Nanobody substitutions against a bacterial nucleoside diphosphate kinase

The nanobody covered a patch of loops and helices on a bacterial nucleoside diphosphate kinase, where hydrophobic side chains lay among charged and polar ones. All structures and effects described here came from structure prediction, and no binding was measured. Residues are numbered sequentially along each chain, without an antibody numbering scheme.

Target: MERTLGILKPDCLRRRLMGKVINRLEDEGFAFVNGMIKHLTQKEAEGFYYVHKDRSFFDDLVEFMTSGPVFIMLLERENAIAKLREVIGATDPAQAAPGTIRREWAESKQNNLIHASDSLENAKFEIKYFFSNKSGS

Starting nanobody: QVQLVQSGGGLVQAGGSLRLSCAASVRDFSDYVLGWYRQAPGKQRELVADISRKGRTAYADSGKGRFTISRDNAKNTVYLQMNRLKPEDTAVYYCHADLGFFDGSGAWGQGTQVTVSS

A model of the two together, with the target as the first chain:
């Protein structure tokens, strides 16, 4: 069994798509090990995206991810990292495969509903960031 | 699918200039974050500069003040102007295009060798 981190982004919750996405993930065999609804502070979003702190898009990313509540999910499944990314689909909804979450519901390349860890190393960091017993100050 | 074709590299004397180009085969080029990376022998690939879809730029310290990234959305092309080149700038340079802030779905160009002789 492999673990990965998913985040339903502020656009997903604002549009009330959370239930539809959760249902789809359960249908694909994901177990929800943990989860929380959270309105990220600027400091929390900046820390999560620290690898991007020197990138041209960093401020826009932090502004988006702090624009409303998110749902942070610790998920478990065989091949969880690759499978979650397959199920959510390509970043561009018009190019996402039929039946993927983004093809079915995403509005744009930027407002694309869901984050998924892209590697085992990043999954470990992301899980620890939100689900460790010690949070940063 | 995004395909990136690079041009512009080569051999140049220290203090000289080069302009790298990267043409993208995409619809909606203006939605992409574009970047230039480099990899010297025995080193990890490192970001040199990027430019957001809104046109904001960021530069690594190694090229700040000497390198300029720009984009031409009408030509689907991103550029890296490199001035006052140093031997330490010798590397293979790669362009990169990414749609998502954090999605990791980007594409890479084929690479262009830049060699700066003293």
């Amino acid at each position: 069994m492999e673990r990965t981190l998913g985040i339903l982004k502020p656009d997903c919750l604002r549009r009330r798509l959370m239930g539809k996405v959760i249902n789809r993930l359960e249908d694909e065999g994901f177990a929800f090990v943990n989860g929380m609804i959270k309105h990220l502070t600027q400091k929390e979003a900046e820390g999560f995206y620290y690898v991007h702190k020197d990138r041209s898009f960093f401020d826009d990313l932090v502004e988006f991810m702090t624009s409303g509540p998110v749902f942070i999910m610790l998920l478990e499944r065989e091949n969880a990292i690759a499978k979650l990314r397959e199920v959510i689909g390509a970043t561009d909804p018009a190019q996402a495969a039929p039946g993927t979450i983004r093809r079915e519901w995403a509005e744009s390349k930027q407002n694309n509903l869901i984050h998924a860890s892209d590697s085992l190393e990043n999954a470990k960091f992301e899980i620890k960031y939100f689900f460790s017993n010690k949070s940063g100050s | 699918q995004v395909q990136l074709v690079q041009s512009g590299g080569g051999l140049v004397q220290a203090g000289g200039s080069l302009r790298l180009s990267c043409a993208a085969s995409v619809r909606d080029f203006s939605d992409y974050v574009l970047g230039w990376y480099r990899q010297a022998p025995g080193k990890q690939r490192e970001l040199v500069a990027d430019i957001s879809r809104k046109g904001r730029t960021a530069y690594a310290d190694s090229g700040k003040g000497r390198f300029t990234i720009s984009r031409d959305n009408a030509k689907n092309t991103v550029y890296l102007q490199m001035n006052r080149l140093k031997p330490e700038d010798t590397a293979v340079y790669y362009c990169h295009a990414d749609l998502g802030f954090f999605d990791g779905s980007g594409a890479w160009g084929q690479g262009t060798q830049v060699t700066v002789s003293s």

In the starting model, the nanobody's CDR1 formed salt bridges with target Lys109, while CDR2 lay along target Arg55, Ser56, Phe57 and Asp60. CDR3 reached target Phe57, Leu61, Arg85 and Thr91. Each mutant was built on, and compared with, the current lead, initially this starting nanobody. All substitutions were in the nanobody.

The first mutant, Thr57Pro in CDR2 with Phe101Tyr in CDR3, was expected to bind about as well as the current lead. Proline only brushed target Ser56, as threonine had, and tyrosine kept the ring packing against target Phe57 and Leu61. Neither substitution was kept.

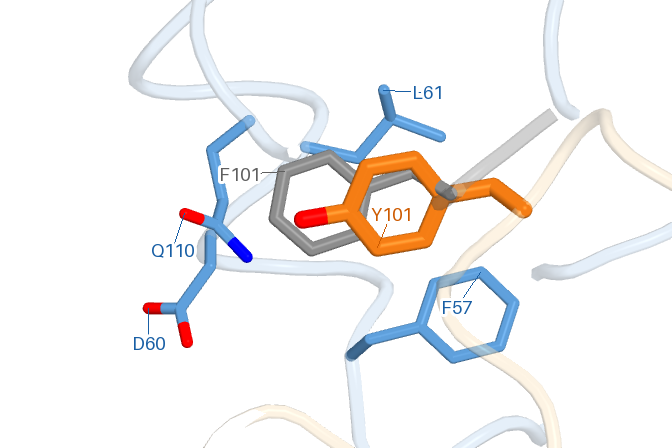
Phe101Tyr beside target Phe57, Asp60, Leu61 and Gln110, with the old side chain gray, the new one orange and target residues blue. Only one of the repeated predictions is pictured each time, with dashes for its possible hydrogen bonds; a bond that most other predictions lack is treated as absent in the text.

Arg53Tyr in CDR2 with Phe101Leu left predicted binding essentially unchanged. Tyrosine took over arginine's packing on target Gln110, and leucine still rested on target Phe57 and Leu61. This suggested that a nonaromatic hydrophobic side chain could also serve at position 101. The current lead stayed.

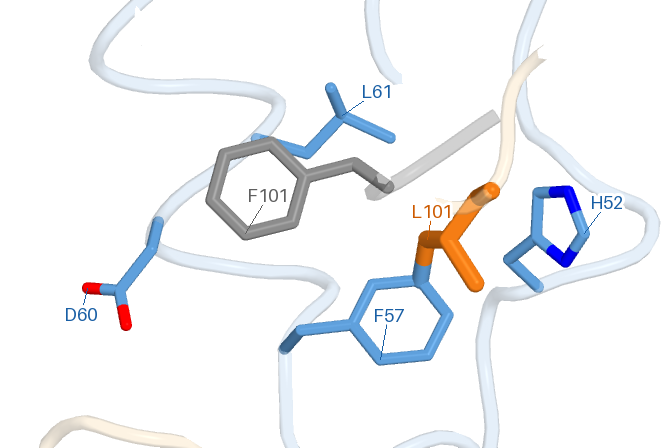
Phe101Leu near target His52, Phe57, Asp60 and Leu61.

With Ser52Leu in CDR2 and Phe101Ile, the nanobody was expected to be a much weaker binder, and no reliable complex emerged. Ser52 had fitted against target Ser56 and Phe57, with a backbone hydrogen bond to the former. Leucine may have been too bulky there, although branched isoleucine could also have disturbed the packing at position 101.

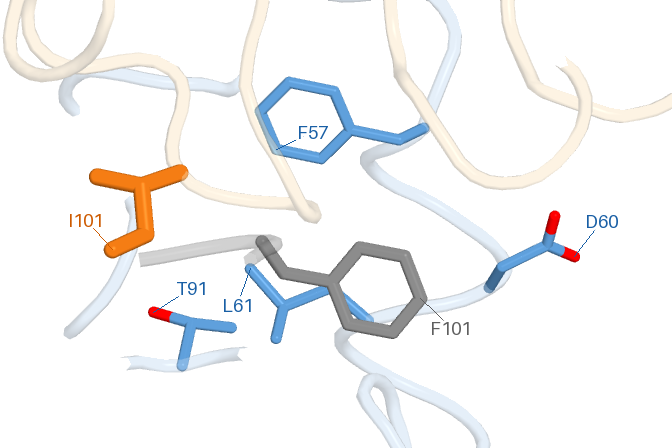
Phe101Ile laid onto the earlier design's pose, with target Phe57, Asp60, Leu61 and Thr91.

Asp50Tyr in CDR2 with Gly104Thr in CDR3 also gave a far weaker predicted binder, whose placement was uncertain. Asp50 had formed a salt bridge with target Arg55 and hydrogen bonds to the side chain and backbone of target Ser56. A large neutral ring would probably not reproduce that network. Gly104 had made no consistent contact, but replacing it may have constrained the loop.

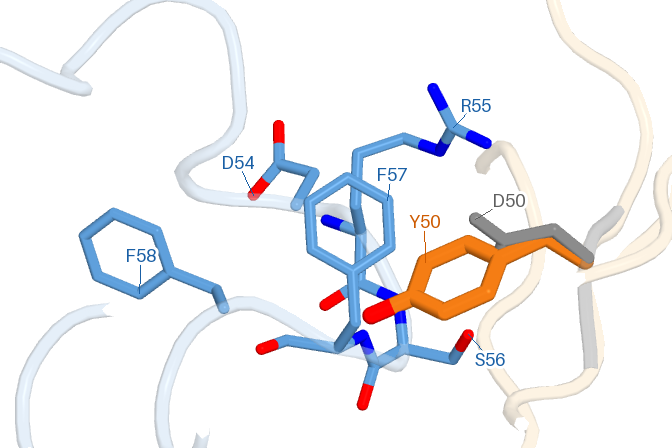
Asp50Tyr overlaid on the earlier design's pose, near target Arg55, Ser56 and Phe57.

For Val33Thr in CDR1 with Phe102Asn in CDR3, no real change in binding was expected. Valine's packing on target Phe57 gave way to faint threonine contacts with target Ser56 and Phe57. Asparagine grazed target His52, Arg55 and Phe57, where phenylalanine had lacked a stable partner. The pair was set aside.

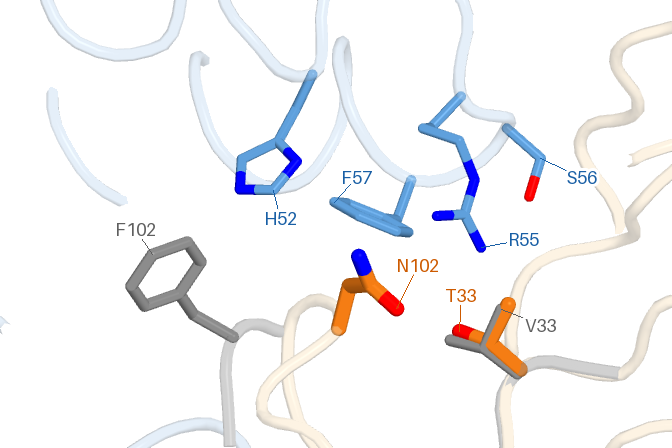
Phe102Asn and Val33Thr near target His52, Arg55, Ser56 and Phe57, with the old binder laid onto the new pose.

A mutant combining Lys54Asn in CDR2 with Phe101Tyr was predicted to be on a par with the current lead. The salt bridge to target Asp60 became a hydrogen bond, so a neutral donor seemed an adequate partner. Tyr101 packed on target Leu61 and Gln110, leaving target Phe57, and nanobody framework residue Leu47 lost its packing on target Arg55. The lead was unchanged.

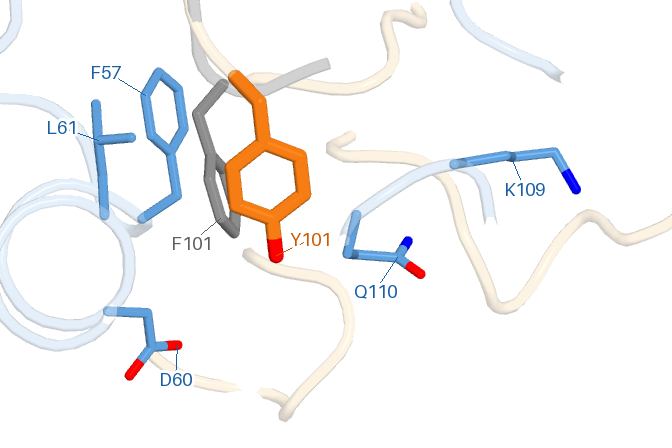
Phe101Tyr among target Phe57, Asp60, Leu61, Lys109 and Gln110.

Arg56Lys and Thr57Tyr in CDR2, together with Leu99Pro in CDR3, produced what was expected to be a stronger binder. The salt bridge from position 56 moved from target Asp59 to Asp60, while Tyr57 still only skimmed target Ser56. Proline preserved leucine's packing on target Thr91 and Lys109 and may have stiffened CDR3. Nanobody Asp31 also gained a backbone hydrogen bond to target Gln110. The contributions could not be separated, and all three substitutions entered the current lead.

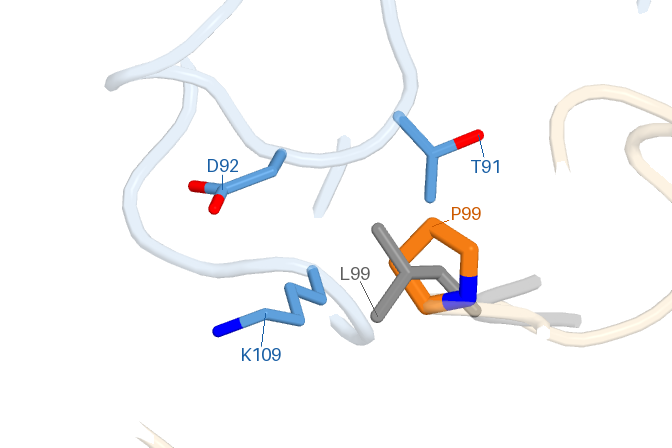
Leu99Pro next to target Thr91, Asp92 and Lys109.

Phe102Gly alone was expected to make a stronger binder again. In the current lead, Phe102 had packed on target His52. With the ring removed, both Gly102 and neighbouring Phe101 made backbone hydrogen bonds to that histidine, although Phe101 stopped packing on target Asp60. Glycine's size and flexibility probably let the loop settle closer, and it was carried forward.

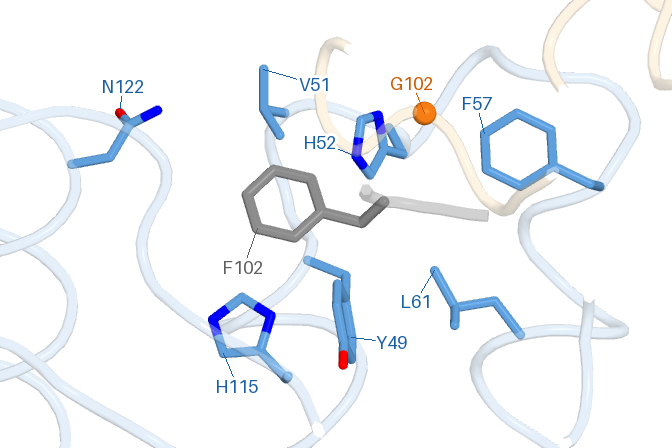
Phe102Gly with target Tyr49, Val51, His52, Phe57, Leu61 and His115.

The mutant carrying Asp28Ser in CDR1 and Phe101Gly was expected to be a weaker binder. Serine removed a negative charge near target Asp92 but reduced the salt bridge with target Lys109 to a hydrogen bond. Glycine gave up the packing on target Phe57, Leu61 and Gln110, and its backbone bonded to target Lys9 instead of His52. New links from nanobody Tyr32 to target Asp92 and from nanobody Asp98 to target Arg55 apparently did not compensate.

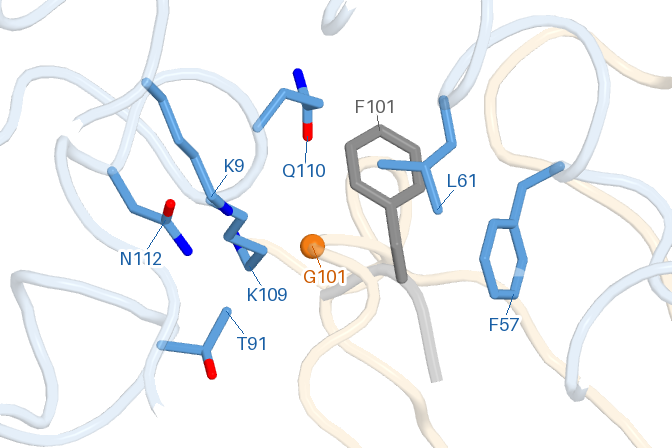
Phe101Gly amid target Lys9, Phe57, Leu61, Thr91, Lys109 and Gln110.

Predicted binding fell sharply with Tyr32Phe and Val33Trp in CDR1 plus Ala58Gly in CDR2, and the mutant could not be placed reliably. Tyr32 had packed on target Lys109, Val33 on target Phe57, and Ala58 on target Arg55 and Ser56. Crowding by tryptophan was a plausible cause, but the lost hydroxyl and methyl groups could also have mattered.

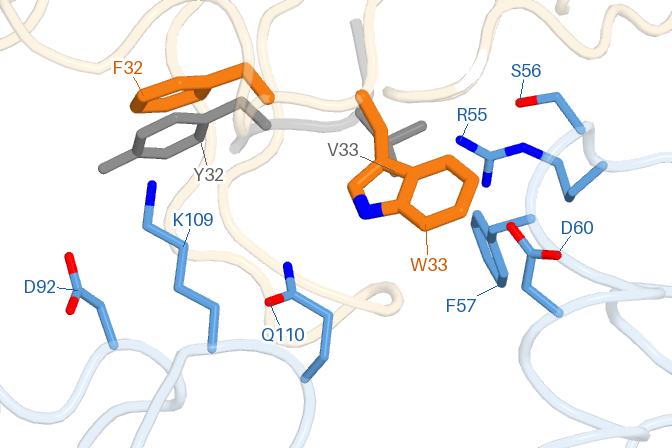
Val33Trp and Tyr32Phe with target Arg55, Ser56, Phe57, Asp92 and Lys109.

Tyr57Thr, a reversion, combined with Phe101Tyr was expected to be a stronger binder and became the current lead. Position 57 remained marginal to the interface. Tyr101 kept the backbone bond to target His52 and the packing on target Phe57, Leu61 and Gln110, and nanobody Asp31 gained a hydrogen bond to that glutamine. However, nanobody Tyr37, Gly102 and Ser105 lost hydrogen bonds to target Arg55, His52 and Thr91, respectively. The contacts did not clearly explain the gain, and Phe101Tyr had brought no benefit in earlier combinations.

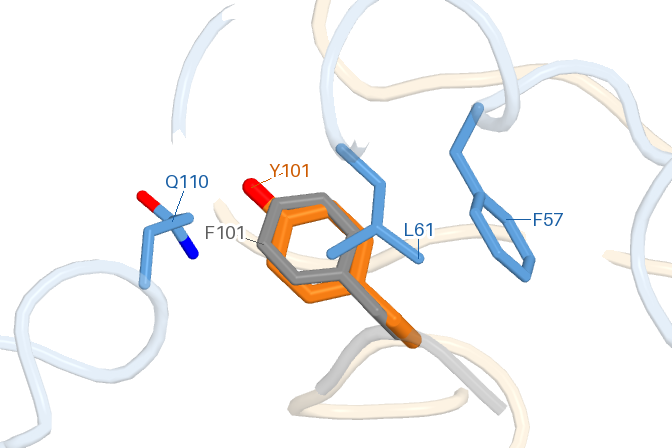
Phe101Tyr against target Phe57, Leu61 and Gln110.

On its own, Ser105Asp in CDR3 yielded a weaker predicted binder and was not adopted. Serine had scarcely reached target Thr91, whereas aspartate hydrogen-bonded to its side chain and backbone. Salt bridges also appeared from nanobody Lys56 to target Asp59 and from nanobody Asp98 to target Arg55. But nanobody Asp31 and Arg53 lost their hydrogen bond and packing, respectively, with target Gln110, and nanobody Ser52 no longer packed on target Phe57. The local gain seemed to cost fit elsewhere.

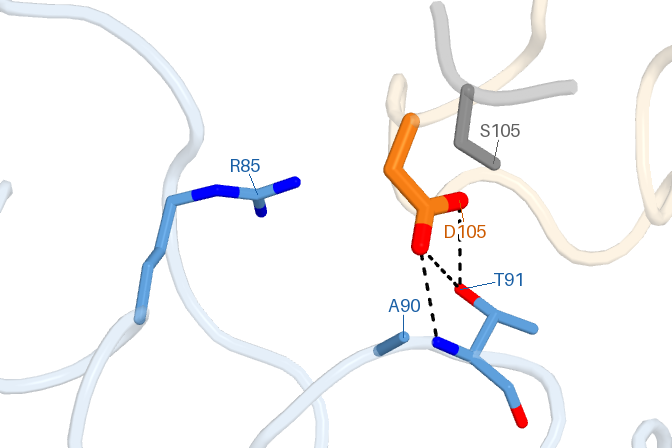
Ser105Asp beside target Arg85, Ala90 and Thr91.

A much weaker binder was expected from Asp50Tyr with Tyr101Phe, which gave no dependable binding pose. Phenylalanine had occupied position 101 in earlier leads, so suspicion fell mainly on losing Asp50's bonds to target Arg55 and Ser56. Both mutants with Tyr50 had fared this way, though neither tested it alone.

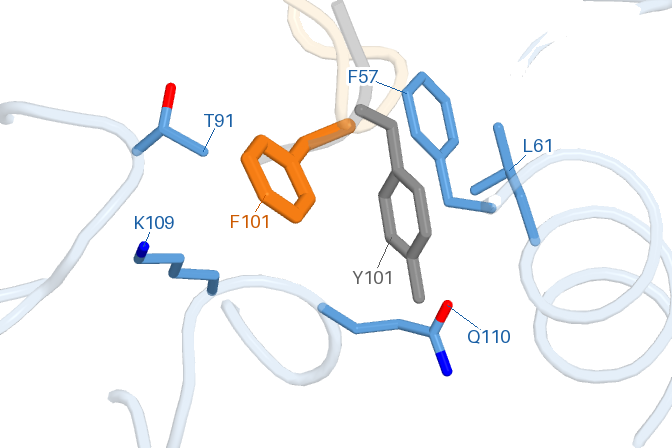
Tyr101Phe with target Phe57, Leu61, Thr91, Lys109 and Gln110.

Tyr32Asn with Tyr101Phe was likewise expected to be a far weaker binder. Asparagine hardly met target Lys109, on which the tyrosine ring had packed, and nanobody Asp28 lost its salt bridge to that lysine. Phe101 packed on target Lys109 and Gln110, abandoning target His52, Phe57 and Leu61. Despite new polar contacts with target Arg55 and Arg85, the pattern suggested that the ring at position 32 had helped hold the interface in register.

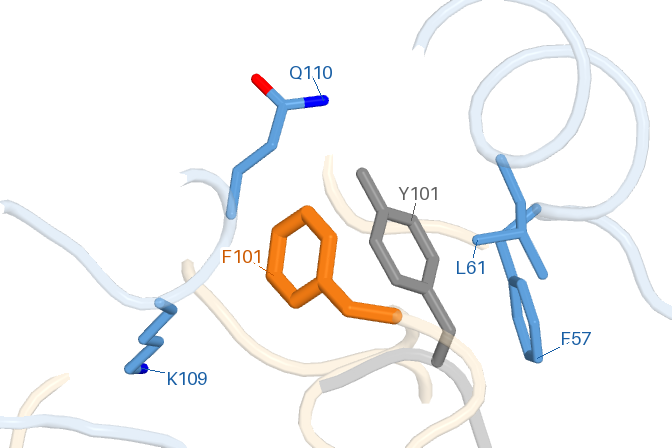
Tyr101Phe near target Phe57, Leu61, Lys109 and Gln110.

Pairing Asp28His with Asp103Glu in CDR3 caused a large drop in predicted binding. Histidine made only slight contact with target Lys109, and the salt bridges to it from both nanobody positions 28 and 31 disappeared. The longer Glu103 traded a hydrogen bond with target Thr91 for salt bridges to target Lys9 and Arg102 and a backbone bond to target Arg85. It may have pulled CDR3 aside, since nanobody Tyr101 lost its backbone bond to target His52.

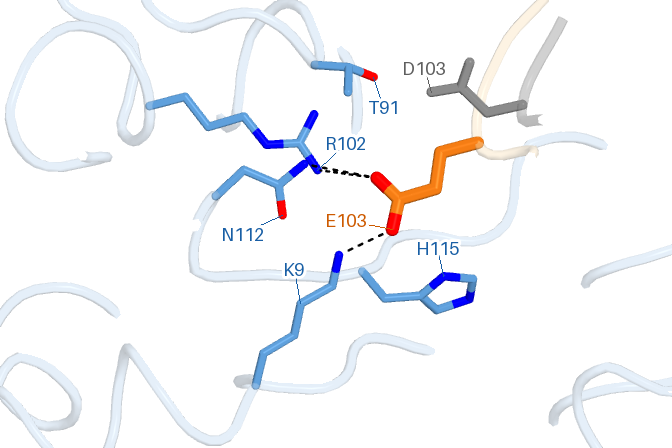
Asp103Glu with target Lys9, Thr91, Arg102, Asn112 and His115.

Val33Thr together with Ser105Asp was expected to be a stronger binder, and both joined the current lead. Threonine, similar in shape to valine, kept the packing on target Phe57, while Asp105 again hydrogen-bonded to target Thr91. Nanobody Asp98 gained a salt bridge to target Arg55 as nanobody Leu47 withdrew from it, and nanobody Asp103 exchanged its bond to target Thr91 for a backbone bond to target Arg85. Because Ser105Asp alone had lowered predicted binding, Thr33 made the difference in this setting, perhaps by accommodating Asp105 without the earlier losses at target Phe57 and Gln110.

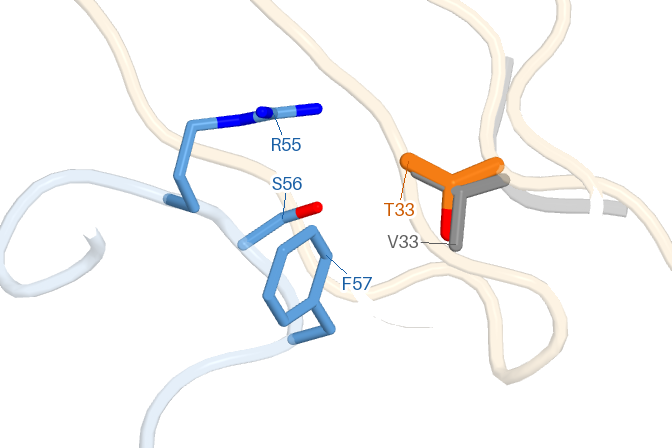
Val33Thr beside target Arg55, Ser56 and Phe57.

With Tyr32Arg and Arg53Ser, the expectation was a much weaker binder. Arginine put a positive charge beside target Lys109 in place of a packed ring, and serine made no lasting contact where Arg53 had rested on target Gln110. Nanobody Pro99 also came away from target Thr91 and Lys109, and nanobody Tyr101 lost its bond to target His52. Repulsion and lost packing could both have contributed.

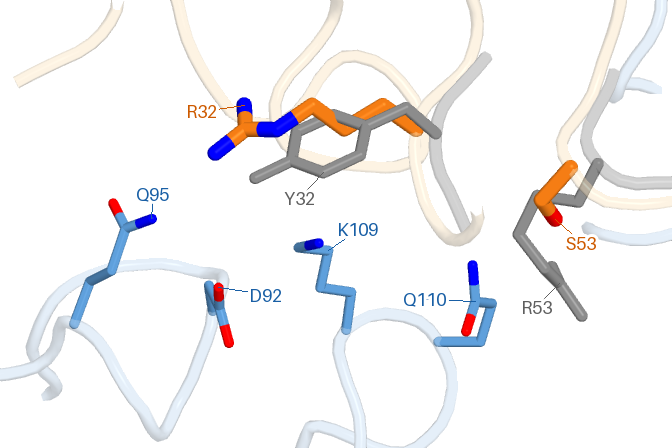
Tyr32Arg and Arg53Ser near target Asp92, Gln95, Lys109 and Gln110.

The best design overall carried Val33Thr, Arg56Lys, Leu99Pro, Phe101Tyr, Phe102Gly and Ser105Asp. It was expected to be a much stronger binder than the starting nanobody, and its interface was modelled with confidence.

Final nanobody: QVQLVQSGGGLVQAGGSLRLSCAASVRDFSDYTLGWYRQAPGKQRELVADISRKGKTAYADSGKGRFTISRDNAKNTVYLQMNRLKPEDTAVYYCHADPGYGDGDGAWGQGTQVTVSS

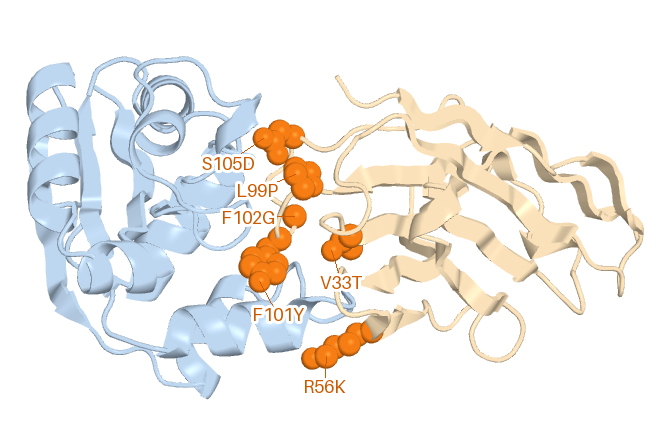
The final complex, with the target pale blue, the nanobody pale orange and side chains that differ from the start as orange spheres.

Taken together, the predictions favored a nanobody that met target Lys109 with acidic Asp28 and Asp31 and the ring of Tyr32. Along target Arg55, Ser56 and Phe57, they favored Asp50 and compact side chains at nanobody positions 33, 52 and 58. Target Asp60 suited lysines at nanobody positions 54 and 56, with asparagine tolerated at 54, and target Gln110 suited a large side chain at nanobody position 53. In CDR3, the preferred arrangement had Pro99 against target Thr91 and Lys109, a sizeable hydrophobic or aromatic residue at 101 against target Phe57 and Leu61, and glycine at 102. Nanobody Asp105 was favored only alongside Thr33.

The predictions argued against bulk at nanobody positions 33, 50 and 52, a positive charge beside target Lys109, and stripping the side chain from position 101, although these substitutions were tested only in combinations. They also disfavored adding polar contacts at the expense of the existing fit around target Phe57, Lys109 and Gln110.